Side-chain swaps in a minibinder against a Gemmiger recombinase family protein

The starting design was an 85-residue helical minibinder, modeled against a recombinase family protein from Gemmiger, possibly a single domain of it. All structures and binding outcomes described here were computed, not measured.

Target: MIVVECLYTSNEIEEETILREQQKRCLAAAASYGWAVRREVFEPLQLSARGMDDRTGIQTILDDVCNRRFDLLMIASMDRLSYDKEEVKAFLAEMGLNGISIFNVGSNTVTLASGWDLMAFIRQMISPENGGDAQ

Starting design: SRMKKVIELLRSILAQIREEFPGLDEEAEVFAEMLDEVEEEELDEEELEEKLFEIVDYLEMIFEEAEEKGGDPVEIIQAALAGLQ

This is the structural model for those sequences.
């Protein structure tokens, strides 16, 4: 079973609609692929506008990354990670080192971590049981 | 459902193979026929899983042949995913 965490961020003061639209898209995608959502992180503008070290939501995800608690991070677009390209690069490097891939729902693409087998990914969508899913 | 999503992805992969590897037309046709059979039959979930695994096994063989021609299965699958929008 592929286990996912979702990150939703706002770039505007009126945050409810922006965050809920991302949630709706990410949850719908996870359901359509048969993925188990472990954690949903909501970062309003006051958090998402900070440097990454001060964003407690994304730091919670990074702790889960370092402990390999999930397989795939779901985001609506790469802009949801950070406005700072160097922060994005550092974040992606950390994900790759820990074998965690990123699914971009807006483009419907996967950034594959080293060691992922894309055919195994497809097989897990067919039968989550073969991936160890037993809720 | 996820089974419908898998079939859509496999169809999109087929389209990418046909576009980029005309030398594999016979293999692509077999792959297409396997997908047609799965969509036409009244299969329960277990039977559908078995059939889809057979199709994915055949796809792996196609990808081995595509790699011999300089293709990249990762690029094929990524293009196929993007095409599902």

Binder helix 1 laid R2, K5, V6 and L9 against target S32, Y33, I122, M125, I126 and P128. Helix 3 followed the target helix from M119 to I126, with binder D57 and E60 forming salt bridges to target R123. Helix 4 met target L118 and the strand holding N108 and V110. Each mutant was built from, and compared with, the best design so far, termed the reference.

1. Carrying R2M/E49I/L81Y, the binder was predicted to interact far more weakly than the reference, here the starting design. The mutant could not be placed reliably, so its contacts were unknown. Binder R2 had hydrogen-bonded to the backbone of target M125 and I126, which a methionine side chain cannot do. That loss may have mattered, but it was inseparable from the swaps beside target S127 and N108.

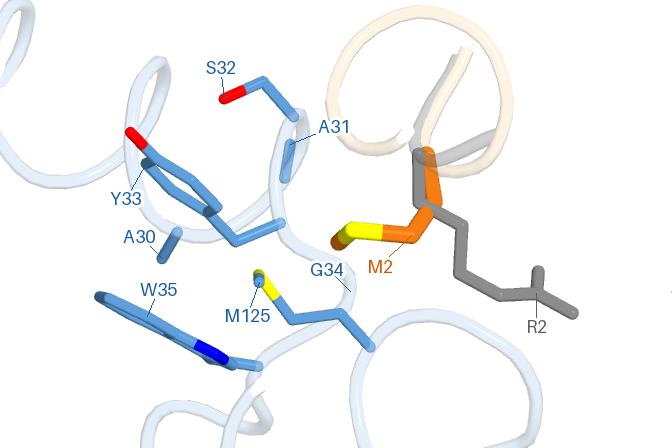
R2M overlaid on the earlier pose near target S32, Y33 and M125, with the old side chain gray, the new one orange and target residues blue. In every panel, a dashed line is a polar contact in that particular model; some don't hold up in repeat predictions, and the text doesn't count them.

2. Predicted binding by the E49R/L81V variant trailed that of the reference, and no dependable pose emerged. E49R reversed a charge beside target I126 and S127. Binder L81 had made a backbone hydrogen bond to target N108, which valine could also form, although it is shorter and less suited to a helix. Either swap could have been responsible.

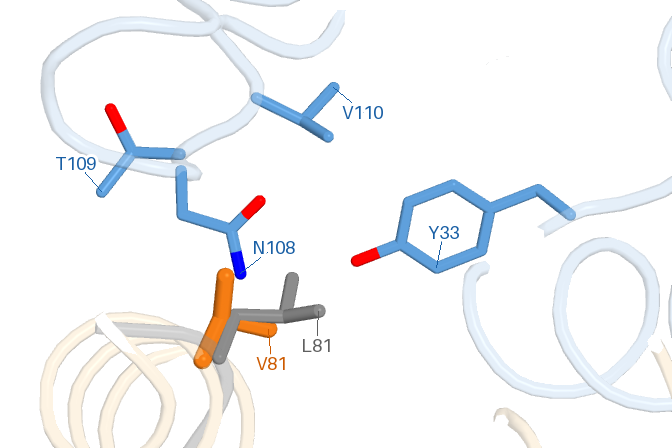
L81V overlaid on the earlier pose, with target Y33, N108, T109 and V110.

3. It would seem that E49V/F53Y/L59R left predicted affinity far lower. The binder's position was unresolved. All three original residues had faced the target from helix 3: E49 at target I126 and S127, F53 at those and R123, and L59 at M119. Arginine at 59 plausibly suited neither the nonpolar methionine nor the nearby positive R123, though it was not tested alone.

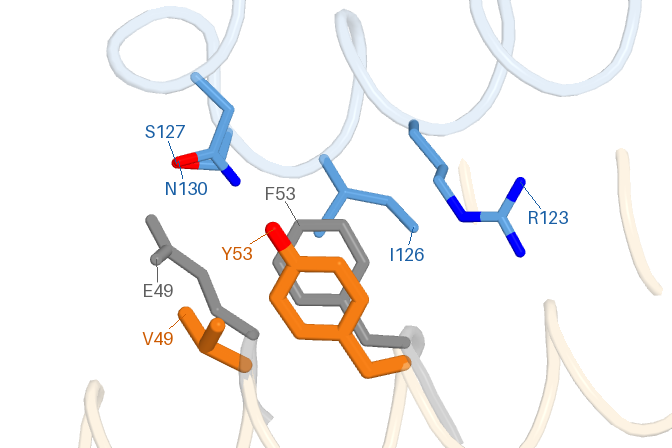
F53Y and E49V overlaid on the earlier pose, with target R123, I126 and S127.

4. With L9G/L52I, the modeled complex seemed far more loosely bound and had no well-defined arrangement. Binder L9 had rested on target I122, and L52 on target I126. Glycine removes the side chain and destabilizes helices, so it was the likelier cause, but the altered branching at 52 may have contributed.

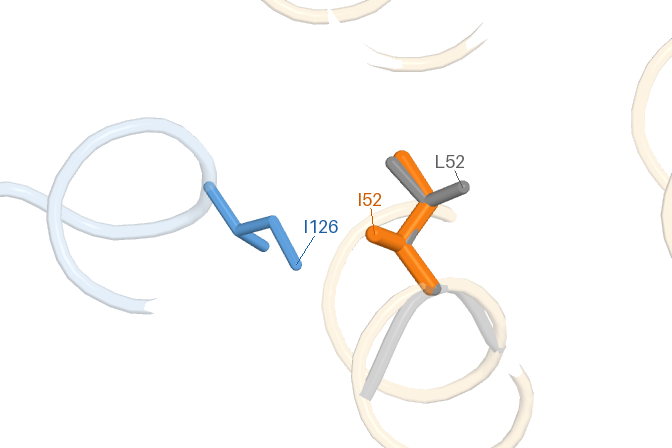
L52I overlaid on the earlier pose beside target I126.

5. Carrying I13L/L81F, the binder formed a predicted interaction stronger than that of the reference, and this mutant took its place. Binder L13, like the isoleucine before it, only grazed target I122. F81 kept the backbone bond to target N108 and also reached target Y33, F103, V110 and F121. An aromatic ring suits such a nonpolar, largely aromatic patch, which pointed to L81F as the main contributor without proving it. Binder F63 also gained contact with target L118, while R2 lost target P128.

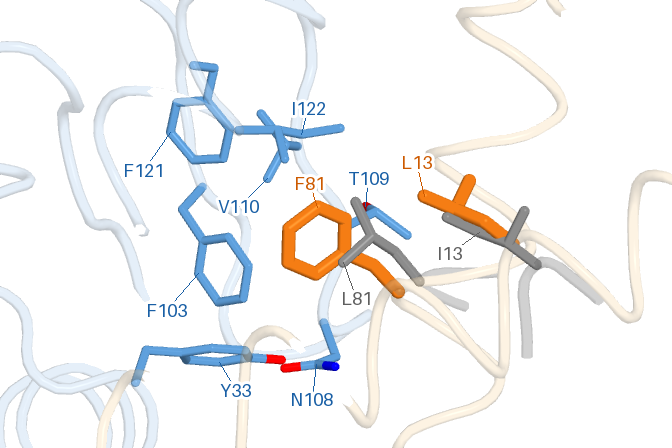
L81F and I13L, with target Y33, F103, V110, F121 and I122.

6. Computed binding by the K5R/V74L variant surpassed that of the reference, and both swaps were carried forward. Binder K5 had lain against target S32 and Y33. R5 stayed on Y33, hydrogen-bonded to S32 and made a backbone-mediated bond with target N108. Binder V74 had by then no persistent contact, whereas the longer leucine reached target L118. The binder also repositioned, with I77 leaving target L118 and F81 leaving target Y33. Added polar bonding and nonpolar reach could both have helped.

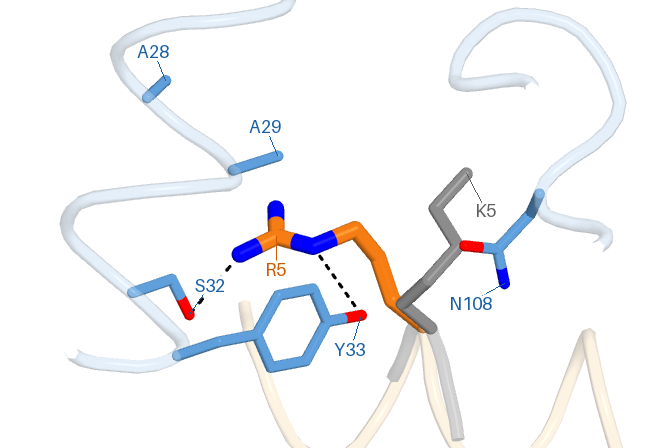
K5R, with the old binder overlaid on the new pose, near target S32, Y33 and N108.

7. It would seem that R2E/F81L left computed affinity far lower. No trustworthy pose was obtained. Binder R2 had donated hydrogen bonds to the backbone of target M125 and I126, and glutamate would be expected to repel the exposed carbonyls at that helix end. F81L removed the ring, which in this reference touched target T109. Both swaps offered plausible explanations.

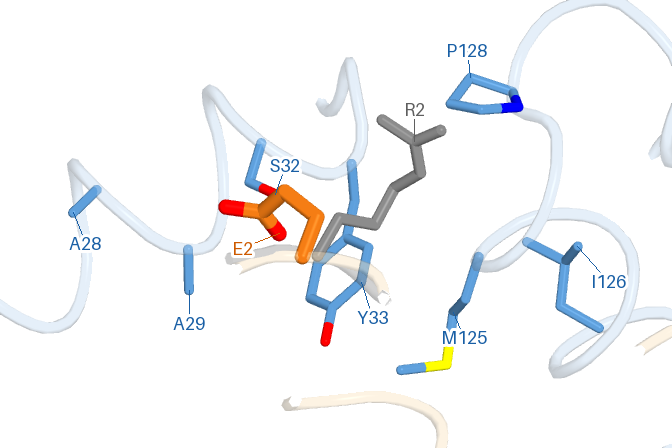
R2E overlaid on the earlier pose, with target Y33, M125, I126 and P128.

8. With E49T/F53D, the complex was predicted to be far more loosely bound, and its geometry remained uncertain. Binder E49 had hydrogen-bonded to target S127, a reach threonine might not match. Binder F53 had covered target R123, I126 and S127. Aspartate could in principle pair with the arginine, but would offer little nonpolar surface to the isoleucine.

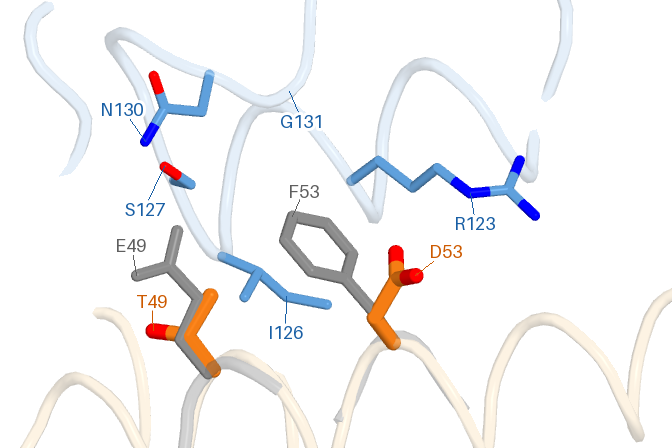
F53D and E49T overlaid on the earlier pose, with target R123, I126 and S127.

9. Carrying S12D/V56A, the binder was computed to interact far more weakly than the reference. Binder S12 had brushed target T109, whereas D12 made no lasting contact. V56 had sat against target M119, I122 and R123, which alanine only skimmed. The binder moved, and its R5 lost the bonds to target S32 and N108. The cost could have come from the new charge, the smaller side chain or their combination.

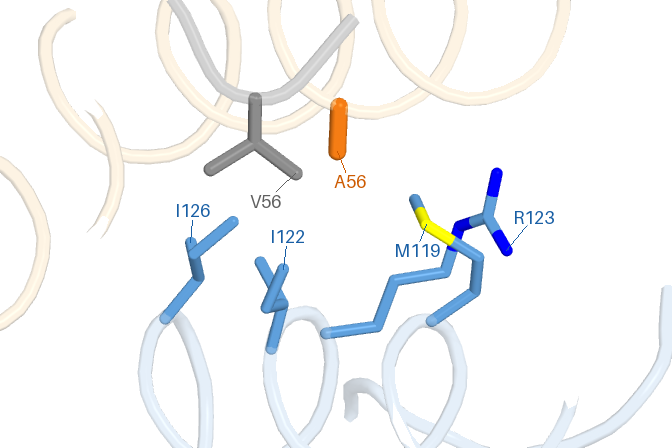
V56A, with target M119, I122, R123 and I126.

10. Predicted binding by the L10Y/E60D variant fell far behind that of the reference. Binder Y10 touched target I122, as leucine had. D60 kept the salt bridge to target R123 but lost contact with target M119, suggesting that glutamate's extra methylene was useful. The binder also settled differently, separating R2 from target Y33 and breaking the R5 bonds to target S32 and N108. The bulkier tyrosine may have contributed to that movement.

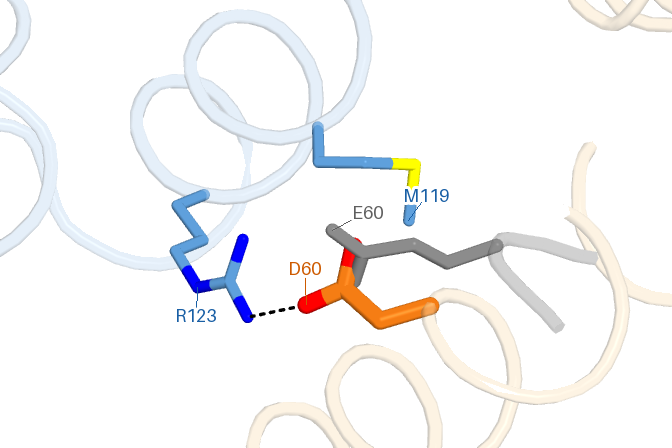
E60D, with target M119 and R123.

11. It would seem that L9Q/F53H left predicted affinity lower. Binder L9 had contacted target T109, I122 and M125, while glutamine kept only M125 and bonded to the backbone of target N108. H53 stayed against target R123 and I126 and hydrogen-bonded to S127. Binder V56 lost target I122. The new hydrogen bonds apparently did not repay the reduced nonpolar burial.

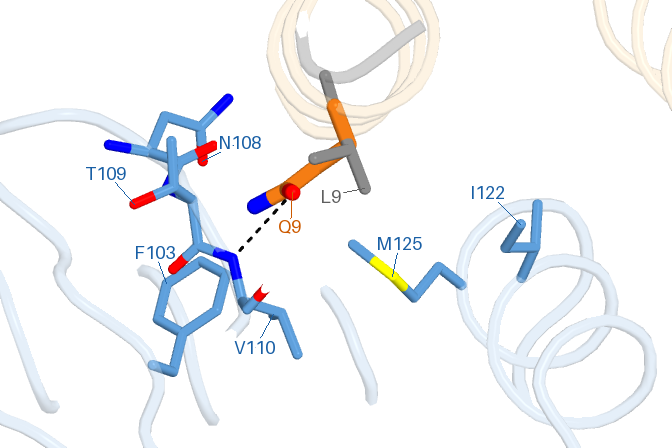
L9Q, with target N108, T109, I122 and M125.

12. With R2H/E45D/V56A, the modeled complex seemed more tightly bound, and this mutant became the reference. Binder H2 retained target Y33, P128 and the backbone bond to I126, but gave up S32 and M125. Neither residue at binder position 45 made a stable contact, and A56 again touched the target only lightly. The binder shifted, bringing L74 and I77 onto target L112, while R5 lost its bonds to target S32 and N108. The contacts did not single out a cause. Since V56A also appeared in mutant 9, it was evidently tolerable in some settings, and it could not simply be blamed for that earlier result.

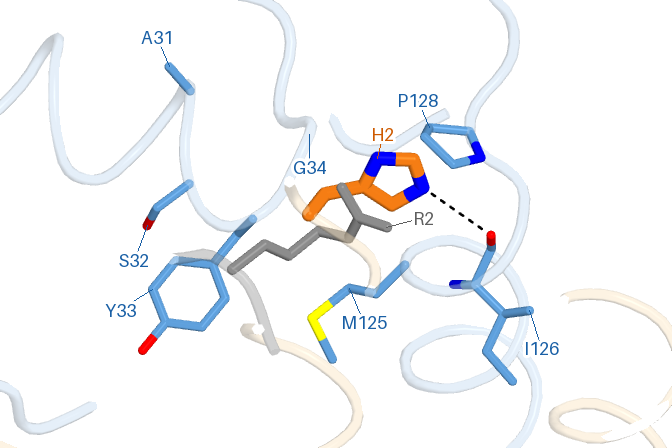
R2H, with target S32, Y33, M125, I126 and P128.

13. Carrying L59A/I77V, the binder formed a predicted interaction far weaker than that of the reference. Binder L59 had leaned on target M119, which alanine no longer reached. I77 had spanned target L112, L118 and I122, whereas valine retained only L118. Both swaps probably left the nonpolar center underfilled, and a new contact between binder Q85 and target N108 did not compensate.

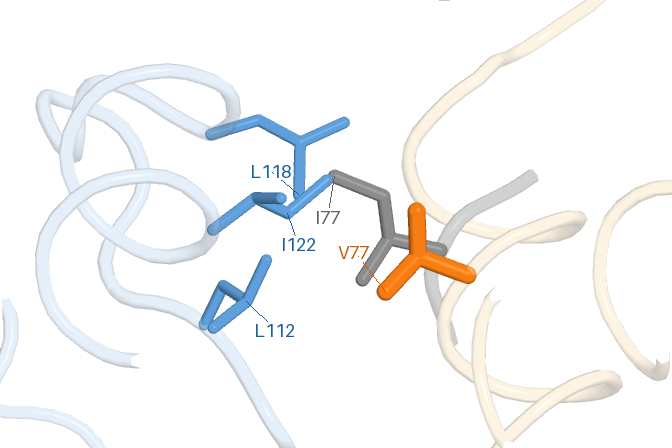
I77V, with target L112, L118 and I122.

14. Computed binding by the L59N/F63L/P73I variant trailed that of the reference by a wide margin. Binder L59 and F63 had both pressed against target M119. The polar N59 only skirted target L118, M119 and I122, and L63 merely grazed L118. I73 lost the proline's slight contact with target L118. Farther away, binder H2 lost target P128 and its bond to I126. Poorer coverage of M119 was a likely factor.

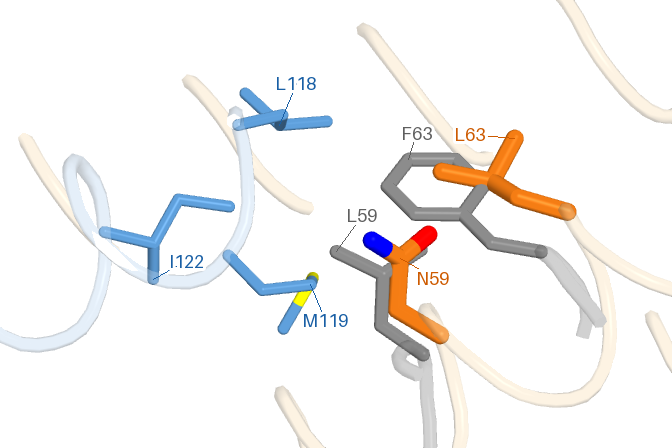
L59N and F63L, with target L118, M119 and I122.

15. It would seem that E49D/F53Y/Q78L left predicted affinity far lower, and the mutant could not be positioned with confidence. Binder E49 had hydrogen-bonded to target S127, and Q78 to the backbone of target L112. Aspartate shortened the first side chain, and leucine removed the polar group of the second. F53Y added a hydroxyl near target R123 and I126, as in mutant 3, but was again not isolated.

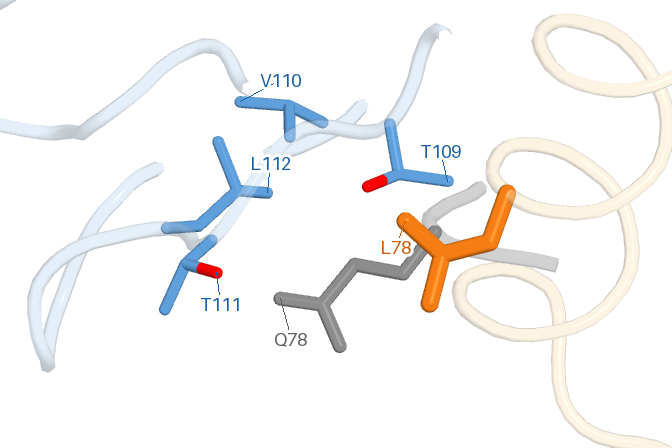
Q78L overlaid on the earlier pose, with target V110, T111 and L112.

16. With M3V/F63L, the modeled complex seemed far more loosely bound. Binder M3 had only brushed target I126, and valine lost that contact. L63 scarcely reached target M119, against which the phenylalanine had rested, and binder I77 and Q78 both lost their packing against target L112. Together with mutant 14, this suggested a need for the larger ring at 63, although F63L was never made alone.

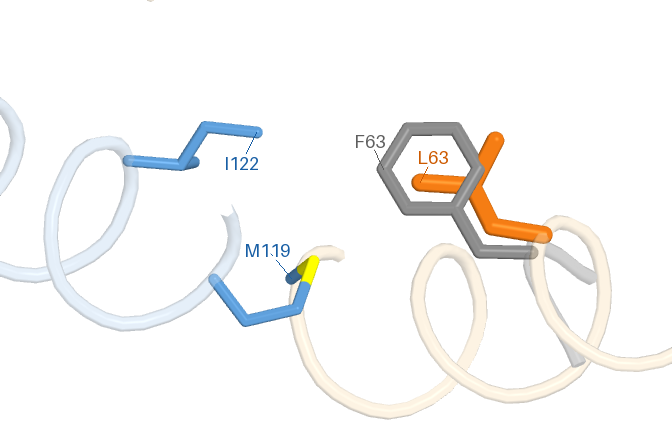
F63L, with target M119 and I122.

The best design overall was mutant 12, which carried R2H/K5R/I13L/E45D/V56A/V74L/L81F relative to the start. It was predicted to bind far better than the starting design, with a confidently modeled interface.

Final design: SHMKRVIELLRSLLAQIREEFPGLDEEAEVFAEMLDEVEEEELDDEELEEKLFEIADYLEMIFEEAEEKGGDPLEIIQAAFAGLQ

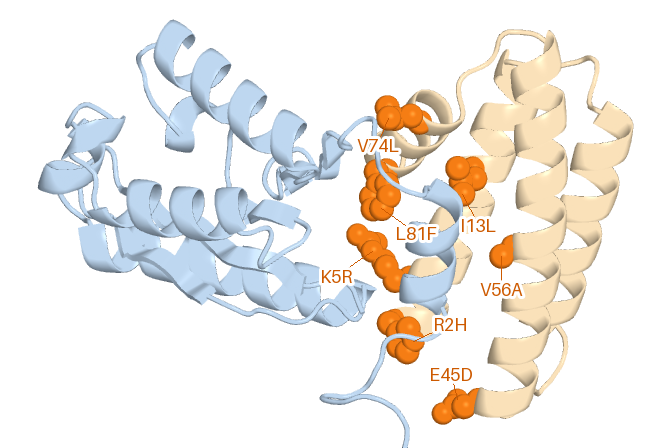
The whole final complex, with the target pale blue, the binder pale orange and side chains that differ from the start as orange spheres.

Because swaps were always combined, the preferences at individual positions remained inferences. The predictions favored full nonpolar coverage of the target helix spanning L118 to I126. Binder L59 and F63 covered target M119, I77 bridged target L112, L118 and I122, and L74 added to the contact with L112. Binder V6, L9, L52 and F53 lay against the M125 and I126 end. At binder position 81 they favored phenylalanine, set among target Y33, F103, V110, F121 and M125.

Around this center, the predictions favored well-placed polar groups: histidine or arginine at binder position 2 for the target I126 backbone, arginine at 5 for target S32 and Y33, glutamate at 49 for target S127, and glutamine at 78 for the target L112 backbone. Binder D57 and E60 paired with target R123. The combinations to avoid were those that shortened or added polarity to binder positions 9, 53, 59, 63 or 77, replaced E49, shortened E60, or put an acid at 2 or 12. Smaller residues were not always disfavored, as A56 showed, but extra hydrogen bonds did not appear to substitute for nonpolar fit.